Interviewer: The target is the sigma 54 modulation protein / S30EA ribosomal protein from Sphingobacteriaceae: MTVQVNSDKNIQVSDSFINKITESLNDSLSRFAEFITRLEVFLADENSGKQGSDDKRCTIEVRIKSLNPEAVTATADNIDVAFKQASDKVIQLLRTRTDKMKSHS

The starting binder is a nanobody: QVQLVESGGGLVQPGGSLRLSCAASGFDFEFYVMNWVRQPPGKGLEWVSDIMTNGKTKTYVDSVEGRFTIIRDNDKKMVYLQMTSLKTEDTAVYYCAKDAAFYGDLSGYHEGQGTQVTVSS

The two are predicted to dock like this:
């Protein structure tokens, strides 16, 4: 499946981090791959410099066959945690949506 | 290089218990949903369970619900499968996986050799 990673100008992410999260999503979502036409990841730093704030944001937008796009968002003190939380949310969303498809067909 | 090493299998009687272990290396383990899959004799791979990166959200195939527990330790890069109330139909080679896609006979090729579980009286 196609995964695109976008970051805003206020966050520094390495190529190795982008590759890591792309590989993670491809592998972790593989059983849903036939339902997914597109994944986009948006990485942002809302308020860098404040300790203890949830200033790193990860949004994952998923385009599921025959459905409107849906998105999940997580914020945390560091981008690794924000990504892990958003990844878990998108997996749960996909489980729910694909279960509904199976129960109606 | 990605390595997944399964262990803890064996021969057990119906109703018995086993705990499987999986040691992971060569990738950023904490970023992956981790899975157990199994291959019964003469059959294709079937998915058994997964566990989210948070270590708390877990899902099971219906046939093992209430009998199996998946556990992860992100610091040690370990996944476990605690199996109780084992049945003869649980007999299979068990694999842990970071990719649980299952399509056709070859979709289940995997990084590790697996661990054999045999439930027989």
């Amino acid at each position: 499946m196609t995964v695109q990673v976008n970051s805003d100008k206020n966050i520094q992410v390495s190529d190795s981090f982008i590759n890591k999260i792309t590989e993670s999503l491809n592998d972790s979502l593989s059983r849903f791959a036939e339902f997914i036409t597109r994944l986009e990841v948006f990485l942002a730093d809302e308020n860098s410099g404040k300790q203890g704030s949830d200033d790193k944001r990860c949004t994952i937008e998923v385009r599921i066959k025959s459905l409107n796009p849906e998105a999940v968002t997580a914020t945390a003190d560091n981008i690794d945690v924000a990504f892990k939380q958003a990844s878990d949310k998108v997996i749960q969303l996909l489980r729910t949506r694909t279960d509904k498809m199976k129960s109606h067909s | 290089q990605v390595q997944l090493v399964e262990s803890g299998g064996g021969l057990v009687q119906p109703g018995g218990s086993l705990r499987l272990s999986c040691a992971a290396s060569g990738f950023d383990f904490e970023f992956y949903v981790m899975n157990w899959v199994r291959q019964p004799p003469g059959k294709g791979l079937e998915w058994v369970s997964d566990i989210m990166t948070n270590g708390k959200t877990k899902t099971y195939v219906d046939s093992v619900e209430g009998r199996f527990t998946i556990i992860r330790d992100n610091d040690k890069k370990m996944v476990y499968l605690q199996m109780t109330s084992l049945k003869t139909e649980d007999t299979a080679v068990y694999y842990c996986a970071k990719d649980a896609a299952f399509y056709g006979d070859l979709s289940g090729y995997h990084e590790g050799q697996g661990t054999q579980v045999t439930v027989s009286s």

All structures and binding outcomes here are predictions, with no measurements behind them.

The first mutant combines T53H and A100R. What happens?

Designer: Binder Thr53 hydrogen-bonds to target Asp88 and the Lys84 backbone, while the backbone of binder Ala100 bonds to target Ser30. Predicted binding is reduced, and no reliable pose emerges. Either larger side chain may crowd the interface. The start remains the working design.

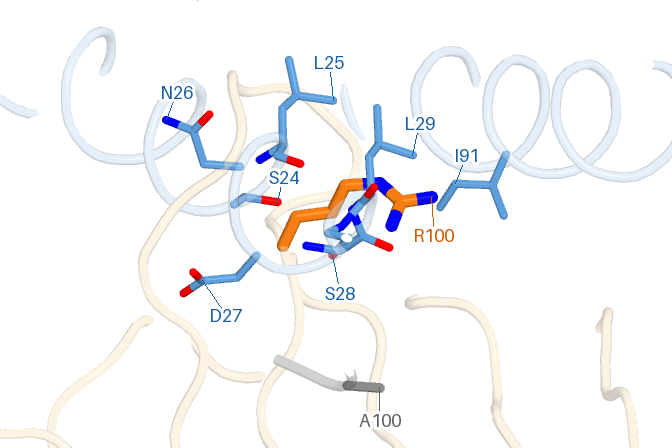
A100R overlaid on the starting pose near target Asp27, Ser28 and Ser30, with the old side chain gray, the new one orange and target residues blue. Dashes in these pictures mark polar contacts in a single prediction; the discussion ignores those that don't recur across predictions.

Interviewer: What about Y32H?

Designer: Binder Tyr32 lies against target Glu23, Ser24 and Asp27, hydrogen-bonding to Glu23. The mutant underperforms in silico. Its placement is uncertain, but histidine may be too short to keep those contacts.

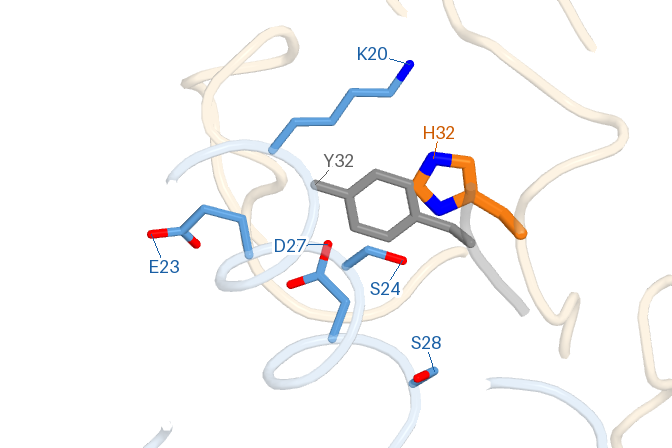
Y32H beside target Glu23, Ser24 and Asp27.

Interviewer: And M52L with A100G?

Designer: Binder Met52 rests on target Asp88, Ile91 and Gln92, and binder Ala100 has its backbone bond to target Ser30. Predicted binding is improved, making this the working design. Leucine covers the same patch, and glycine adds a backbone-to-backbone bond with target Asp27, though binder Thr59 and Asp99 lose some packing. A less flexible side chain at 52 or a freer backbone at 100 could be responsible.

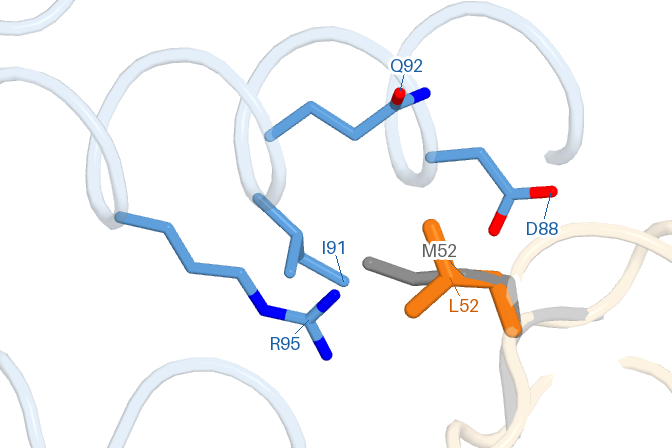
M52L among target Asp88, Ile91, Gln92 and Arg95.

Interviewer: How does L52D fare?

Designer: Binder Leu52 covers target Asp88, Ile91 and Gln92. With aspartate, predicted binding is greatly reduced and the pose is unresolved. A negative charge probably suits neither the target's hydrophobic Ile91 nor its acidic Asp88.

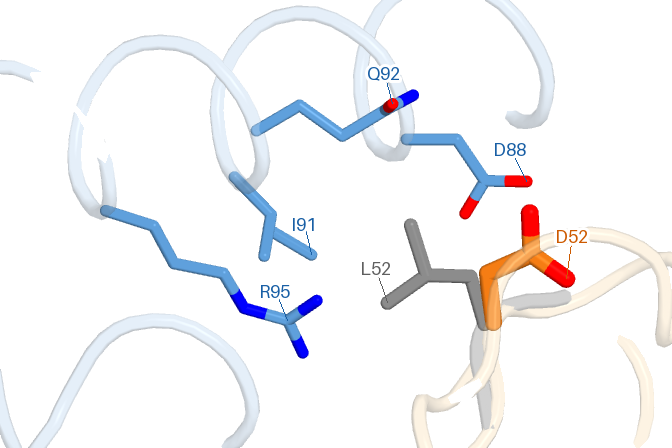
L52D overlaid on the earlier pose near target Asp88 and Ile91.

Interviewer: What does T53N do?

Designer: Binder Thr53 sits against target Asp88, bonding through both side chain and backbone. This mutant underperforms badly in silico and cannot be placed reliably. Asparagine is polar too, but its amide probably cannot reproduce the hydroxyl's geometry.

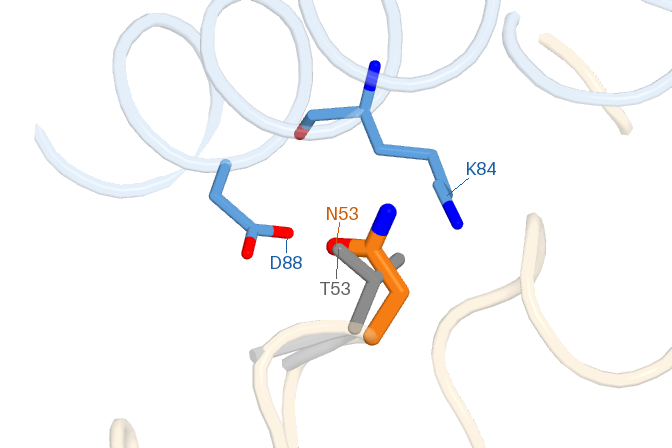
T53N overlaid on the earlier pose near target Lys84 and Asp88.

Interviewer: And A101W?

Designer: The backbone of binder Ala101 hydrogen-bonds to target Ser30. Tryptophan reduces predicted binding. There is no dependable pose to inspect, but its large ring may hinder that close backbone approach.

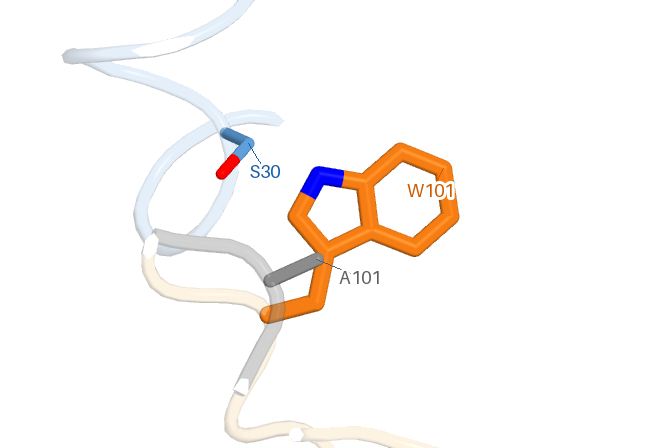
A101W beside target Ser30.

Interviewer: What comes of E30H, L52K and Y103R together?

Designer: Binder Glu30 touches target Lys84, binder Leu52 covers the patch around target Ile91, and binder Tyr103 leans on target Arg31. Predicted binding is sharply reduced, with no clear pose. Added positive charge near the target's Lys84, Arg95 and Arg31 is a plausible cause, though no single substitution can be blamed.

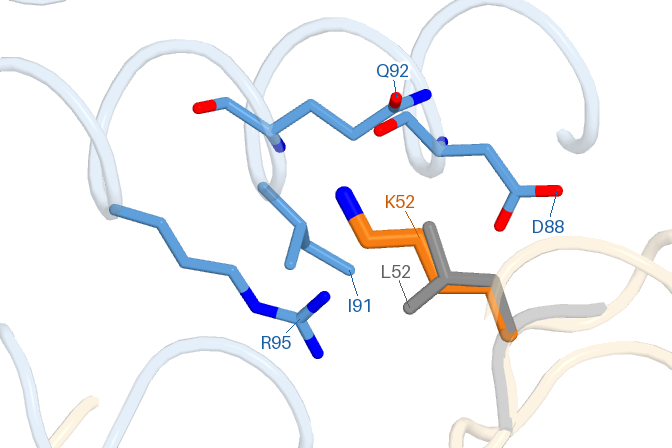
L52K overlaid on the earlier pose near target Asp88, Ile91 and Arg95.

Interviewer: How about E30D, G100S and A101P?

Designer: Binder Glu30 touches target Lys84. The backbones of binder Gly100 and Ala101 bond to target Ser30, and the glycine also bonds to target Asp27. This mutant outperforms the working design in silico and replaces it. Binder Asp30 forms a salt bridge with target Lys84. The serine loses the bond to target Asp27, keeps Ser30 and meets Arg31, while the proline makes no lasting contact. The gains at 30 and 100 may outweigh the losses.

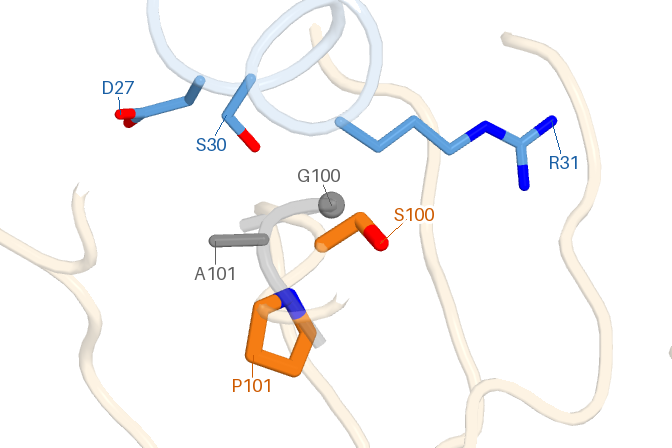
G100S and A101P near target Asp27, Ser30 and Arg31.

Interviewer: What happens with T53Q, S100H and Y103E?

Designer: Binder Thr53 holds target Asp88, binder Ser100 contacts target Ser30 and Arg31, and binder Tyr103 also rests on that arginine. Predicted binding is greatly reduced, leaving the new contacts unknown. Larger residues at 53 and 100 may not fit, and losing the aromatic ring could add to the cost.

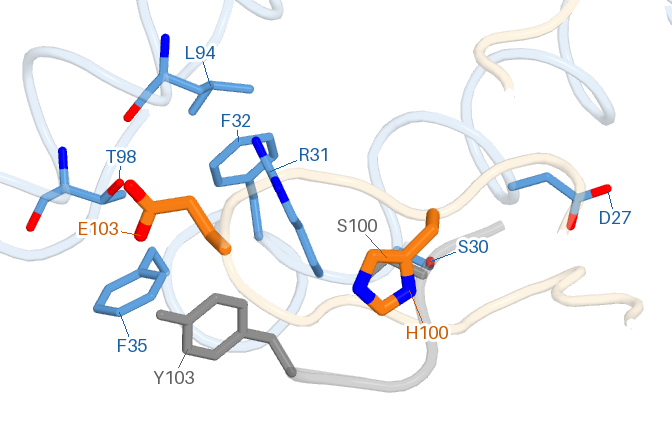
S100H and Y103E overlaid on the earlier pose near target Asp27, Ser30 and Arg31.

Interviewer: And F31R with T53S?

Designer: Binder Phe31 nestles among target Phe17, Lys20, Ile21, Asp80, Phe83 and Lys84, while binder Thr53 bonds to target Asp88. In silico the pair underperforms severely, without a trustworthy pose. Serine keeps a hydroxyl, so I suspect the arginine, which brings charge to a largely hydrophobic pocket flanked by lysines. Their effects are not separated, however.

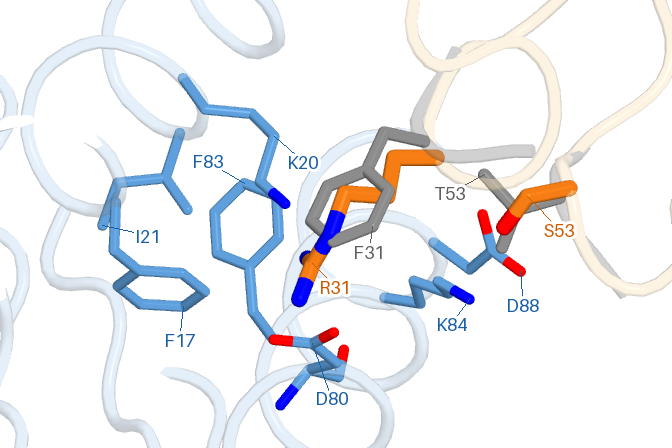
F31R and T53S overlaid on the earlier pose near target Phe17, Ile21, Phe83 and Asp88.

Interviewer: What about T53E alone?

Designer: It removes the binder hydroxyl that bonds to target Asp88. Predicted binding is strongly reduced, and the placement is unclear. Glutamate is longer, normally cannot donate that hydrogen bond, and probably repels the aspartate.

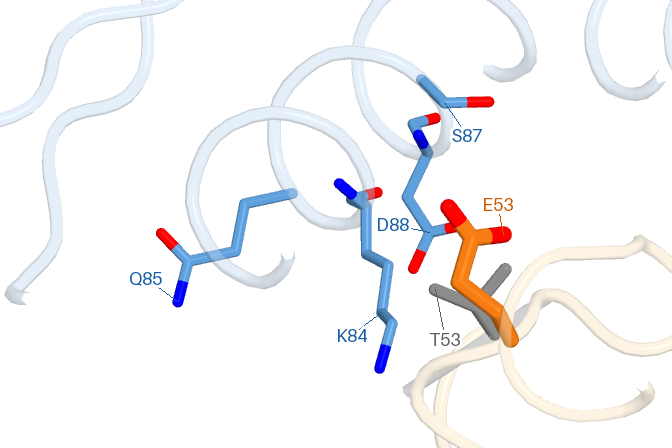
T53E overlaid on the earlier pose near target Lys84, Ser87 and Asp88.

Interviewer: How does K98N turn out?

Designer: Binder Lys98 forms a salt bridge with target Asp27. The mutant underperforms by a wide margin in silico, with no settled pose. Short, neutral asparagine cannot make that bridge, and may leave the repulsion between binder Asp99 and target Asp27 uncompensated.

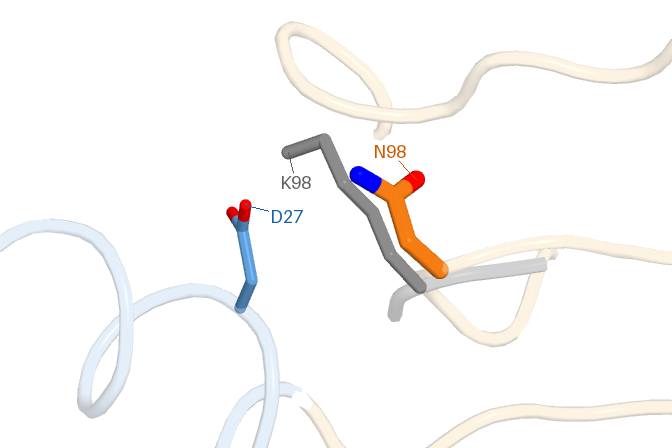
K98N beside target Asp27.

Interviewer: And P101A?

Designer: Binder Pro101 has no persistent contact with the target. With alanine back, predicted binding is improved, and this becomes the working design. Binder Ala101 touches target Ser30 and bonds to it through the backbone, and binder Asp99 and Ser100 gain bonds to the same serine. Proline lacks a backbone NH, so restoring one likely helps. The earlier triple substitution apparently gained despite its proline.

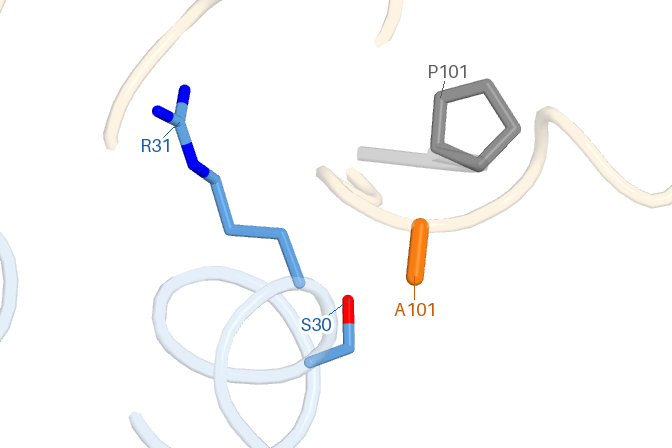
P101A near target Ser30 and Arg31.

Interviewer: What do D28L, D30T and D99G do together?

Designer: Binder Asp28 and Asp30 form salt bridges with target Lys20 and Lys84, respectively. Binder Asp99 bonds to target Ser30 but lies near the like charge of target Asp27. Predicted binding is heavily reduced, and no convincing pose appears. Losing the bridges and the bond probably outweighs any relief from repulsion.

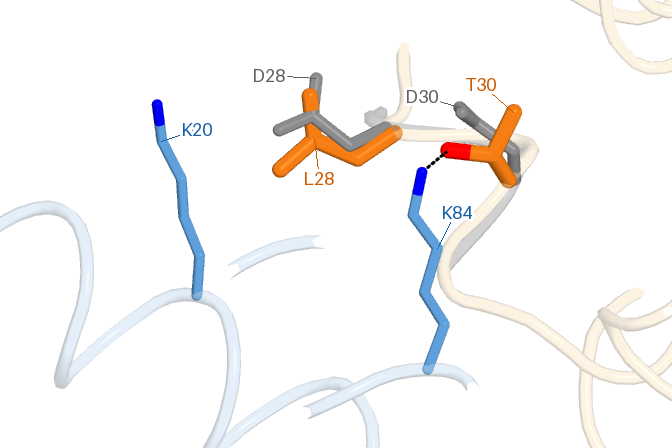
D28L and D30T near target Lys20 and Lys84.

Interviewer: How about F31E with L52H?

Designer: Binder Phe31 fills the pocket lined by target Phe17, Ile21 and Phe83, and binder Leu52 covers target Ile91. The mutant greatly underperforms in silico. Its contacts cannot be assigned, but both substitutions put polar groups where hydrophobic packing was, and either could be costly.

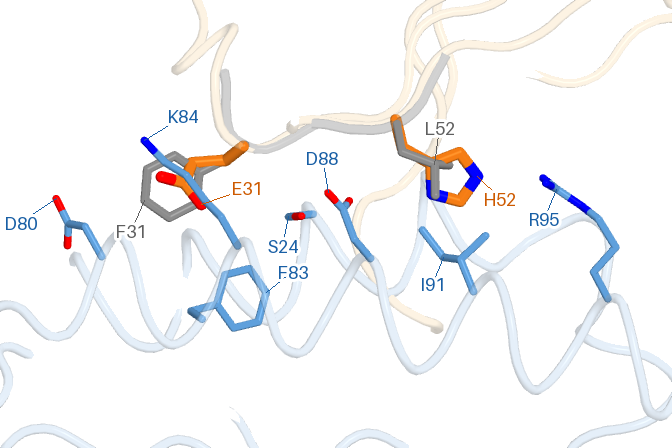
F31E and L52H overlaid on the earlier pose near target Asp80, Phe83, Asp88 and Ile91.

Interviewer: And D28Y with S100V?

Designer: Binder Asp28 pairs with target Lys20, while binder Ser100 bonds to the target backbone at Asp27, Ser28, Ser30 and Arg31. Predicted binding is essentially unchanged, so the working design stays. Tyrosine lies against target Lys20 without a salt bridge, and valine only grazes target Ser30 and Arg31. Binder Asp99 gains packing with target Asp27, but binder Asp30 loses its bridge and binder Phe31 its backbone bond to target Ser24. The contacts do not explain why these losses are tolerated.

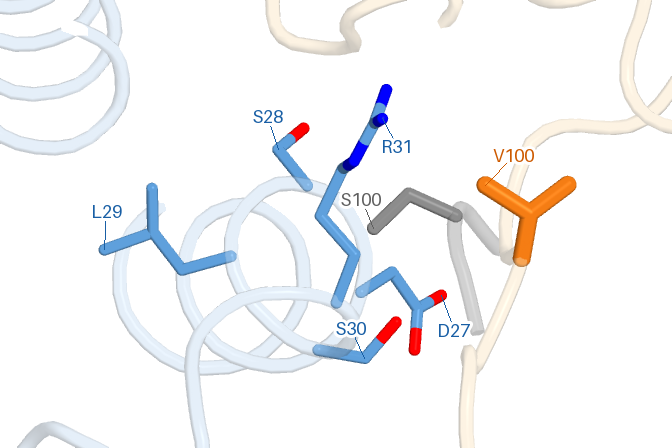
S100V near target Asp27, Ser28, Ser30 and Arg31.

Interviewer: What does T59P do?

Designer: Binder Thr59 hydrogen-bonds to target Arg95. Proline leaves predicted binding much reduced and the pose in doubt. It removes the hydroxyl and may also distort the nanobody strand that carries it.

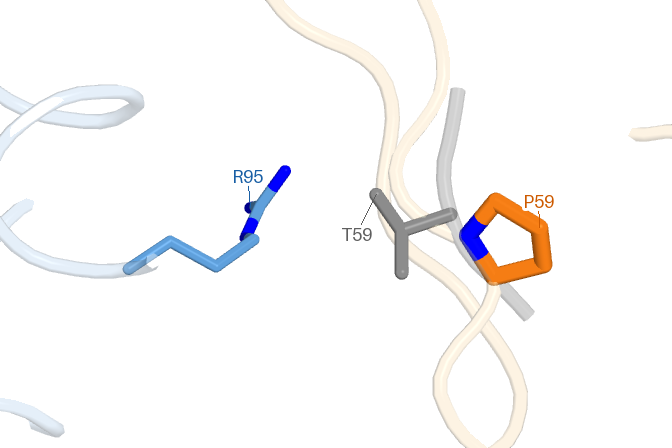
T59P overlaid on the earlier pose beside target Arg95.

Interviewer: Which design comes out best overall?

Designer: The working design after P101A: QVQLVESGGGLVQPGGSLRLSCAASGFDFDFYVMNWVRQPPGKGLEWVSDILTNGKTKTYVDSVEGRFTIIRDNDKKMVYLQMTSLKTEDTAVYYCAKDSAFYGDLSGYHEGQGTQVTVSS

It differs from the start by E30D, M52L and A100S, far outperforms it in silico, and has a confidently predicted interface.

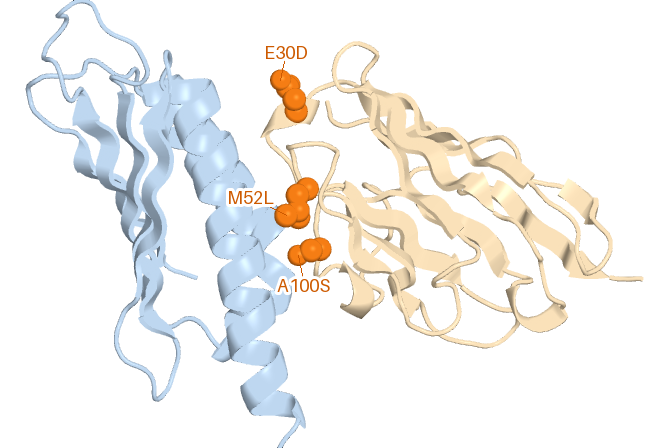
The final complex, with the target pale blue, the binder pale orange and the E30D, M52L and A100S side chains as orange spheres.

Interviewer: What does this target want from a binder?

Designer: The predictions favor hydrophobic anchors on its helices: binder Phe31 among target Phe17, Ile21 and Phe83, and binder Leu52 over target Ile91. Around them they favor matched charges, with binder Lys98 facing target Asp27 and binder Asp30 facing target Lys84. Binder Asp50 also bridges target Arg31 and Arg95, though it is never varied. For hydrogen bonding, they favor binder Thr53 at target Asp88, binder Thr59 at target Arg95, and a small residue with a backbone NH at 101, beside target Ser30. Binder positions 28 and 100 look more forgiving, accepting tyrosine and valine together.

Single substitutions in the binder argue against acids at 52 or 53, asparagine at 53 or 98, histidine at 32, proline at 59 or 101, and tryptophan at 101. Charge at 31, large residues at 100 and removing the aspartates at 28, 30 and 99 also look unfavorable for predicted binding, but that evidence comes only from combined substitutions.